# Substitutions in a minibinder against a bacterial HotDog ACOT-type domain

Target, a bacterial HotDog ACOT-type domain-containing protein: MAKKELVIKVVAMPRDINPDGDMFGGWILSQMDLAAYLHVRKHTRARVVTVAIDNIVFHHPVFIGDCLICYAITEKIGRTSITVKIDVIVERKEGHAQQQVTEGRFTFVAIGEDKKPVPLING

Starting design, a 65-residue minibinder: MSSDREMKLRLEDEDGNEAEITLRLLEDGEIYIRLESEDPDLMKEAMGYVDVAYELFLKRLAESQ

In silico complex, binder last:
């Protein structure tokens, strides 16, 4: 049904580092949300907002200079909602090794001018 | 929830909108995270709290044993 799409490729920069070390959780989530949004916008013209982020697991740290790559795949399309799985791969600065570091599922809802749910496709 | 292996954090704005972060220790030792909100601004705010919530959860897990 769905083909995995490469959506974002970005280098981890110093301002993205958690002062306590390798904790990039919030930044990584924001990149994943953007990737999911860009993926969803290719399939609907409706205004969409993220209402749930689920099954997030951080497997490995992300370091300065790593290239963060987000792949998106649509998992479910409902009447007013769409769920996208995001896989986060890093390409390590050294040796070009690729490693899955995070995954998560983002659910968007199409909304109208009153911010209430509307159909994804009648919009 | 009353489980030692789960923590929920709620955010609320002045208008009564809510967001919730759930962290749960899975049987394989990994930590599951869920964020939920019908308000887009609170969802973005919740994403910003994930690192702090994660550290707090790890600390409570270590102290509860």
């Amino acid at each position: 049904m769905a083909k995995k799409e490469l959506v974002i490729k970005v280098v981890a920069m110093p301002r993205d580092i958690n002062p306590d070390g390798d904790m990039f959780g919030g930044w990584i989530l924001s990149q994943m949300d953007l990737a999911a949004y860009l993926h969803v916008r290719k399939h609907t013209r409706a205004r969409v907002v993220t209402v749930a982020i689920d099954n997030i697991v951080f497997h490995h740290p992300v370091f300065i200079g790593d290239c963060l790559i987000c792949y998106a795949i649509t998992e479910k399309i409902g009447r007013t909602s769409i769920t996208v799985k995001i896989d986060v791969i890093v390409e390590r600065k050294e040796g070009h090794a690729q490693q899955q570091v995070t995954e998560g599922r983002f659910t968007f809802v199409a909304i109208g001018e009153d911010k209430k749910p509307v159909p994804l496709i009648n919009g | 929830m009353s489980s030692d292996r789960e923590m929920k954090l709620r955010l609320e704005d002045e208008d009564g909108n809510e967001a919730e972060i759930t962290l749960r220790l899975l049987e394989d030792g990994e930590i599951y995270i869920r964020l939920e909100s019908e308000d887009p601004d609170l969802m973005k705010e919740a994403m910003g709290y994930v690192d702090v919530a994660y550290e707090l959860f790890l600390k409570r897990l270590a102290e509860s044993q």

The site comprises a target strand from Val49 to Asp54, its continuing loop from Asn55 to His59, and a neighbouring surface running from Met23 into the helix that carries Gly25, Gly26, Leu29 and Asp33. The binder's third strand pairs with the target strand and loop through backbone hydrogen bonds, while its helix lies against both the target strand and the target helix.

All structures and binding outcomes here come from computation, and none from measurement. Each candidate is made from the running best and compared with it. Substitutions are always in the binder, and target residues are identified as such.

## The paired strand and the adjoining helix

The first candidate combines Leu35 to Val with Asp51 to Asn. Leu35, in the pairing strand, makes a backbone hydrogen bond and a side-chain contact with target Ile53. Asp51, in the helix, touches target Met23 and Gly25 and hydrogen-bonds to the backbone of target Gly25 and Gly26. The pair comes out behind in the prediction. Val35 keeps its contacts and binder Glu36 reaches target Ala52, but Asn51 retains only the contact with Gly25. A carboxylate suits the exposed backbone amides at the start of a helix, so its loss is a plausible cause, although the shorter Val35 may contribute.

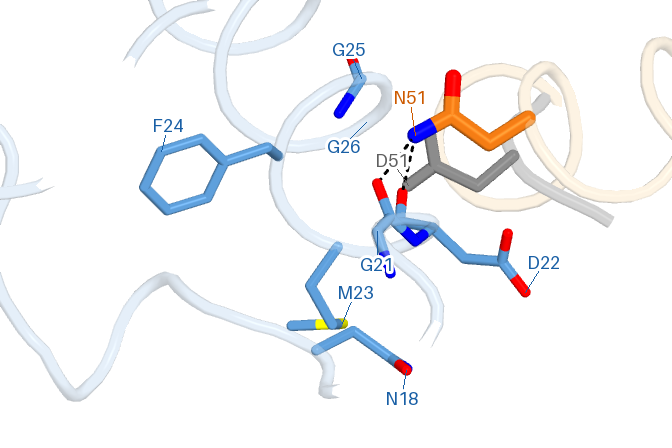
Asp51 to Asn beside target Met23, Phe24, Gly25 and Gly26, with the old side chain gray, the new one orange and target residues blue. The close-ups each come from a single predicted structure, whose polar contacts are dashed; the text counts only contacts that most of the models share.

Glu14 to Asp shortens a loop residue that has no steady contact with the target. The prediction is essentially unchanged. Asp14 also stays clear of the target, and the small shifts elsewhere, with Asp51 meeting target Phe24 and Tyr32 no longer resting on target Asp54, bring no net benefit.

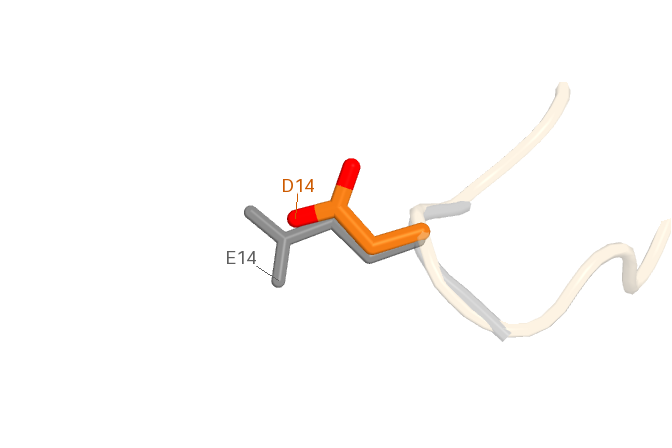
Glu14 to Asp, with no target residue near enough to be drawn.

Leu35 to Met is next paired with Met47 to Leu. Leu35 sits against target Ile53, and helix residue Met47 against target Asp33 and Ile53. The modelled interface deteriorates. Met35 keeps the same partners, while Leu47 holds Ile53 and exchanges Asp33 for Leu29. Both residues remain hydrophobic, so a poorer fit of shape around Ile53 may be responsible, but the contacts offer no clear explanation.

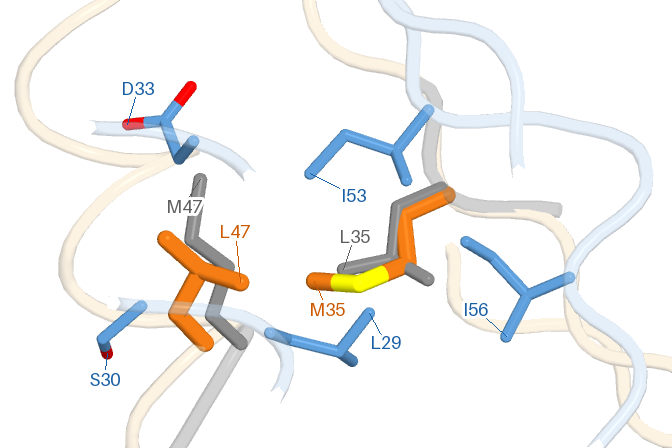
Met47 to Leu and Leu35 to Met near target Leu29, Asp33, Ile53 and Ile56.

Another candidate carries Ser37 to Asp and Asp51 to Tyr. Ser37 forms a backbone hydrogen bond with target Val51, and Asp51 engages the backbone of target Gly25 and Gly26. This combination is predicted to be very harmful, and the binder cannot be placed reliably on the target. A tyrosine ring would replace the carboxylate with bulk, and Asp37 would bring charge to the end of the strand pairing. Either could be disruptive.

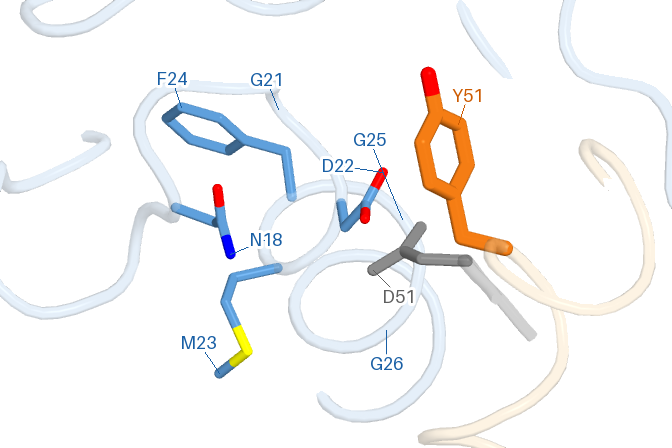
Asp51 to Tyr beside target Met23, Phe24, Gly25 and Gly26.

Glu30 to Arg and Arg34 to Asn both alter the pairing strand. Glu30 touches target Val57 and hydrogen-bonds to target His59, while Arg34 lies against target Asp54 and forms a salt bridge with it. The candidate falls behind in the prediction. Arg30 preserves the old contacts and also leans on His59, and Asn34 hydrogen-bonds to Asp54 and the backbone of target Ile53. These neutral bonds may be a poor replacement for the charge pair, though the effect of Arg30 cannot be separated.

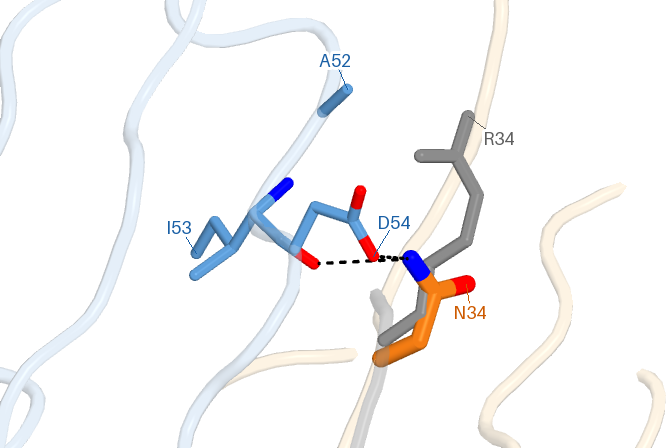
Arg34 to Asn opposite target Ala52, Ile53 and Asp54.

Met43 to Asn changes a helix residue that lies along target Thr50, Val51, Ala52 and Ile53. The modelled interface deteriorates sharply, leaving no dependable binding arrangement. This single substitution shows that the position matters. Methionine's long, flexible, nonpolar side chain can follow the target strand, whereas a short amide probably leaves a gap and buries unsatisfied polar groups.

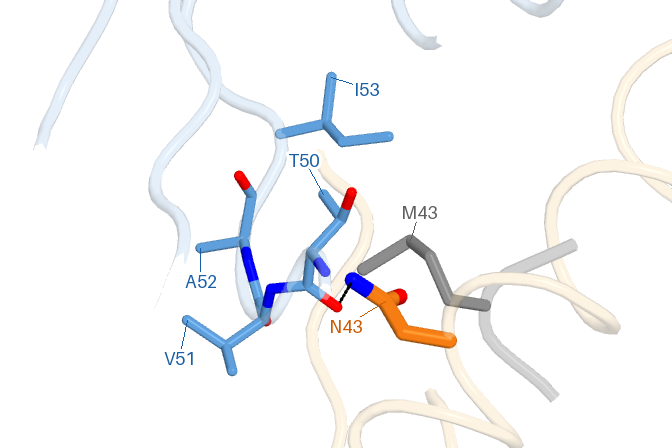
Met43 to Asn beside target Thr50, Val51, Ala52 and Ile53.

Tyr32 to Phe, Arg34 to Pro, Pro40 to Asp and Lys44 to Arg are introduced together. Tyr32 touches target Asp54 and Asn55 and hydrogen-bonds to the former, and Pro40 rests on target Val49. Arg34 and Lys44 form salt bridges with target Asp54 and Asp33, respectively. The candidate comes out far behind in the prediction, with no well-defined complex. Proline within the pairing strand is a natural suspect, but the loss of the tyrosine hydroxyl and the new charge near Val49 could also contribute.

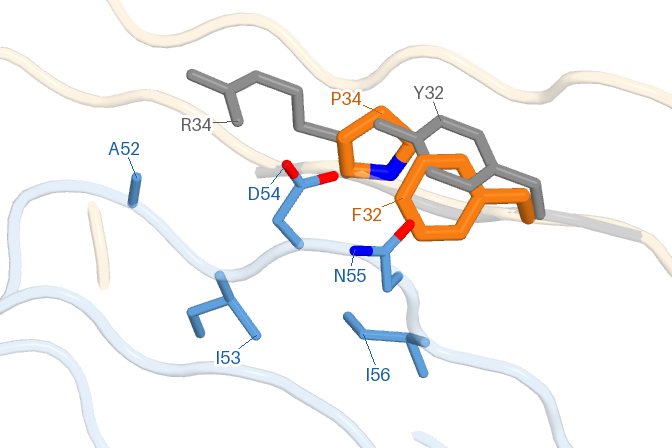
Tyr32 to Phe and Arg34 to Pro, superimposed on the earlier design's pose, near target Ile53, Asp54, Asn55 and Ile56.

## The binder's scaffold and the strand facing target Asp54 to Phe58

Arg10 to Val, in the first strand, is combined with Phe57 to Ala, in the helix. Neither original residue touches the target steadily. The pair is predicted to be helpful and becomes the running best. The new residues make no steady contact either, and Tyr32 stops resting on target Asp54, so the contacts do not explain the gain. Valine favors strands and alanine favors helices, which suggests an effect on the binder's own fold.

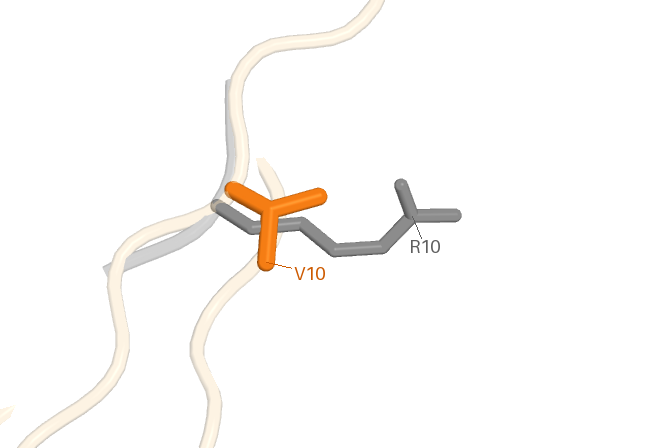
Arg10 to Val, with no target residue within drawing range.

The next candidate has Ile33 to Trp and Arg34 to Lys. Ile33 shares a backbone hydrogen bond with target Ile56 and nestles against it and target Phe58, while Arg34 pairs with the charge of target Asp54. Together the substitutions are predicted to be harmful. Trp33 keeps the same partners, but Lys34 touches Asp54 without a salt bridge, and binder Val50 loses target Leu29. The larger ring may push the helix away, and lysine may not reproduce the geometry of arginine.

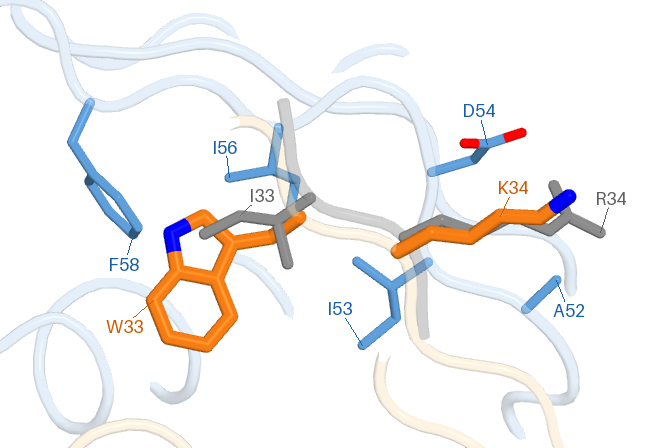
Ile33 to Trp and Arg34 to Lys near target Ile53, Asp54, Ile56 and Phe58.

Tyr32 to Arg replaces a strand residue that now hydrogen-bonds to target Asp54 and touches target Asn55. The modelled interface improves, and the substitution is carried forward. Arg32 gives up the bond to Asp54 and lies along target Asn55 and Val57. Ile33 gains a backbone hydrogen bond with Asn55, and Val50 reaches target Phe58. As Arg32 forms no salt bridge, the likely benefit is a flexible side chain that lets the two backbones pair more closely.

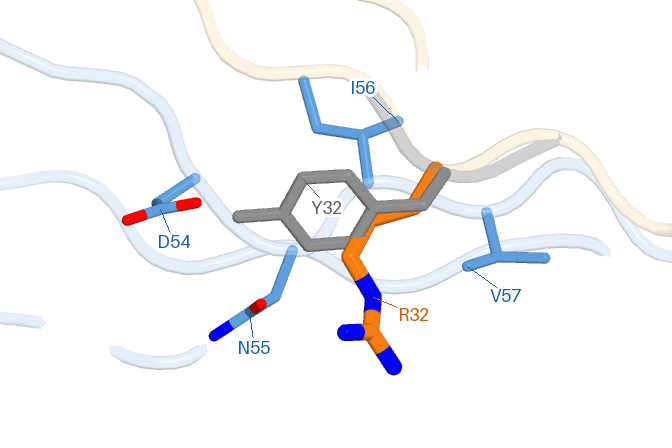
Tyr32 to Arg beside target Asp54, Asn55, Ile56 and Val57.

## The binder helix and the target's acidic residues

Met47 to Ile is tested with Tyr54 to Met. In the running best, Met47 touches target Leu29, Asp33 and Ile53, and Tyr54 touches target Met23. This candidate comes out ahead in the prediction and becomes the running best. Ile47 sits among target Gly26, Leu29 and Ile53, and Met54 contacts target Phe58, while Leu35 loses target Leu29 and Val50 loses Phe58. Compact, branched isoleucine may fit well against the glycine of the target helix, but either substitution could account for the gain.

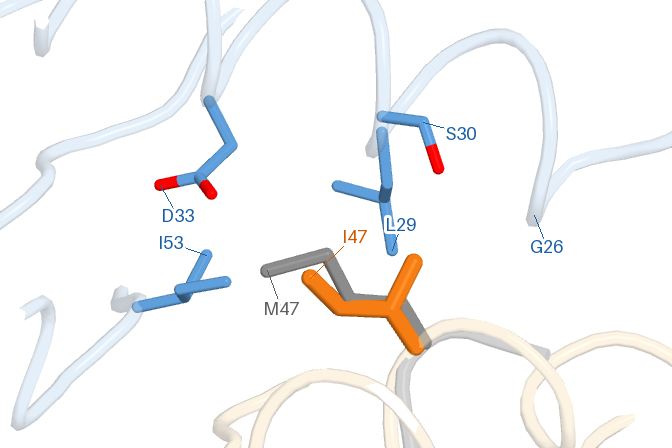
Met47 to Ile among target Gly26, Leu29, Ser30, Asp33 and Ile53.

Lys44 to Arg changes a helix residue that began with a salt bridge to target Asp33 but no longer has a steady contact. It is predicted to be harmless and is not retained. Arg44 does not restore the bridge, and the position appears to accept either basic residue.

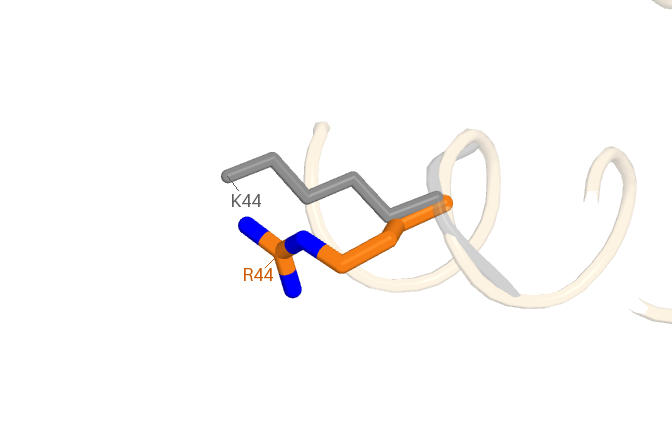
Lys44 to Arg, with no target residue close enough to appear.

Asp41 to Asn removes a charge early in the helix, at a position with no steady target partner. The modelled interface is about the same, and Asp41 stays. Asn41 likewise makes no lasting contact, so this charge seems to matter little.

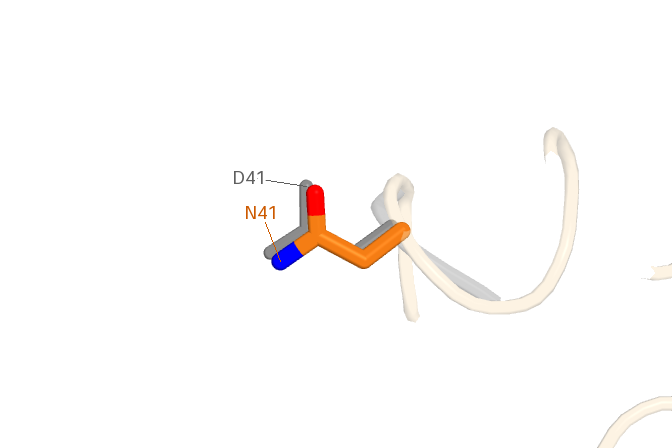
Asp41 to Asn, with no target residue nearby to draw.

Arg34 to Gln is combined with Ile47 to Lys. Arg34 supplies the salt bridge to target Asp54, and Ile47 fits against target Gly26, Leu29 and Ile53. The prediction puts this candidate far behind. Gln34 touches and hydrogen-bonds to Asp54, but binder Glu36 now lies close to that like charge. Lys47 keeps Leu29 and Ile53, loses Gly26 and forms a salt bridge with target Asp33. The new bridge does not rescue the pair, perhaps because it brings charge into a hydrophobic patch while Asp54 is left without a positive partner.

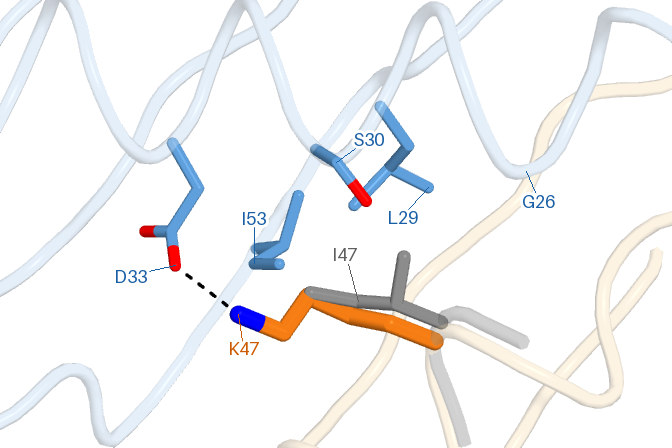
Ile47 to Lys among target Gly26, Leu29, Ser30, Asp33 and Ile53.

## The target loop and the neighbouring strand

Arg24 to Lys accompanies Glu30 to Leu. Arg24, in the second strand, has no steady target contact, while Glu30 touches target Val57 and hydrogen-bonds to target His59. The candidate comes out level in the prediction and is set aside. Lys24 stays clear of the target, and Leu30 keeps Val57 without the hydrogen bond. The bond to His59 appears dispensable, possibly because leucine suits the valine surface.

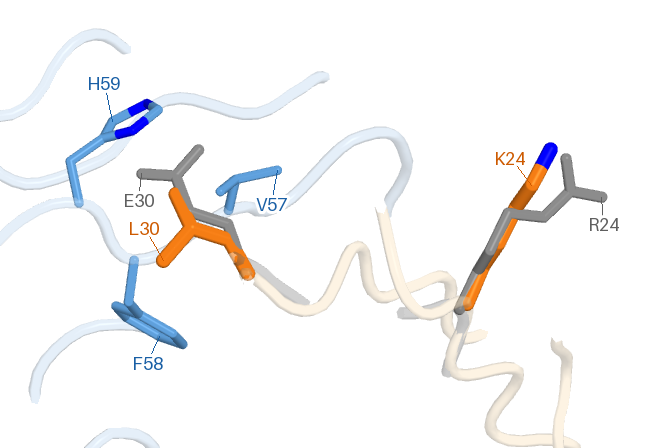
Glu30 to Leu and Arg24 to Lys, shown with target Val57, Phe58 and His59.

Met54 to Arg replaces the helix residue resting on target Phe58. The modelled interface neither improves nor deteriorates appreciably, and Met54 remains. Arg54 only grazes Phe58, while Val50 picks up target Gly25. This tolerance suggests that position 54 is peripheral and that its contact with Phe58 contributes little.

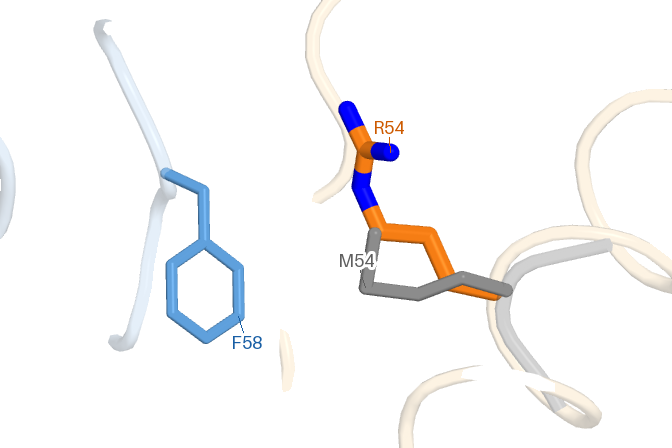
Met54 to Arg beside target Phe58.

Arg34 to Pro is now made alone, at the residue that lies against target Asp54 and balances its charge. It is predicted to be severely harmful, and the complex can no longer be modelled with confidence. Proline removes the salt bridge, lacks a backbone amide hydrogen and probably distorts the strand between Ile33 and Leu35, both of which bond to the target backbone. It could therefore suffice to explain the earlier candidate that contained it.

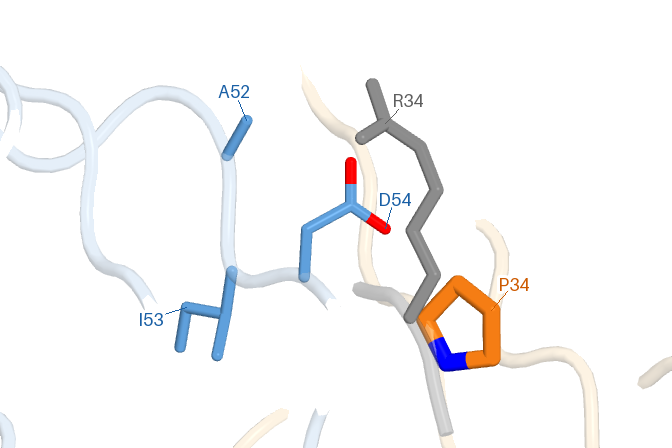
Arg34 to Pro opposite target Ala52, Ile53 and Asp54.

Glu30 to Leu returns with Leu42 to Met, Gly48 to Ala and Glu63 to Ala. Only Glu30 has steady target contacts, with Val57 and His59; positions 42 and 48 are in the helix, and 63 is in the tail. The modelled interface improves, and all four substitutions are kept. Leu30 touches only Val57 and the other new residues make no steady contact, while Met43 regains target Ala52 and Val50 meets target Gly25. Leu30 brought no gain in its earlier pairing, so an indirect effect, such as Ala48 steadying the helix, is plausible but not isolated.

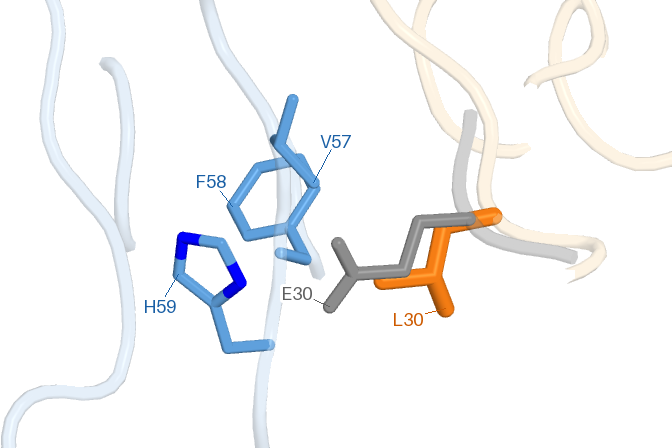
Glu30 to Leu beside target Val57, Phe58 and His59.

## The interface as a whole

This last candidate is the overall best. It comes out far ahead of the starting design in the prediction, with a confidently modelled interface. It carries Arg10 to Val, Glu30 to Leu, Tyr32 to Arg, Leu42 to Met, Met47 to Ile, Gly48 to Ala, Tyr54 to Met, Phe57 to Ala and Glu63 to Ala.

Final design: MSSDREMKLVLEDEDGNEAEITLRLLEDGLIRIRLESEDPDMMKEAIAYVDVAMELALKRLAASQ

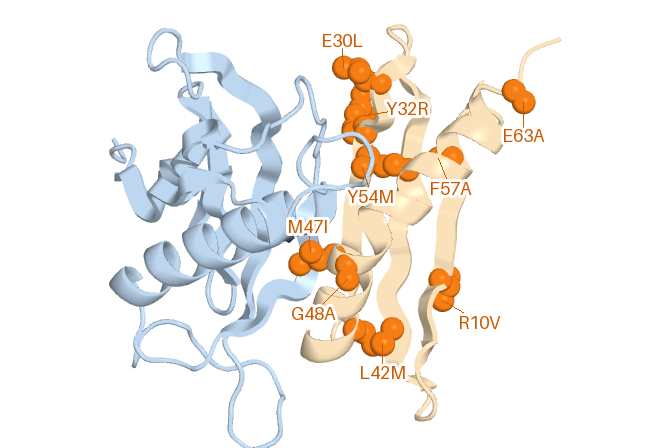
The final complex, with the target pale blue, the binder pale orange and side chains that differ from the start shown as orange spheres.

The predictions favor a regular binder strand whose Ile33, Leu35 and Ser37 pair with the target backbone from Val51 to Ile56. Along it, they favor arginine at 32 across target Asn55 and Val57, and arginine at 34 opposite target Asp54. Every candidate replacing Arg34 falls behind, although only proline is tested alone. Medium-sized hydrophobic residues at 33 and 35 cover target Ile56, Phe58 and Ile53.

On the helix, the predictions favor a long nonpolar residue at 43 along target Thr50 to Ile53, isoleucine at 47 against target Gly26, Leu29 and Ile53, and aspartate at 51 facing the backbone of target Gly25 and Gly26. The evidence at 47 and 51 comes from combined substitutions. Positions 30 and 54 are more permissive, and residues that suit the binder's own secondary structure may help away from the interface.

The predictions argue most directly against proline at 34 and a short polar residue at 43. With less certainty, they also disfavor tryptophan at 33, lysine at 47 and loss of the carboxylate at 51.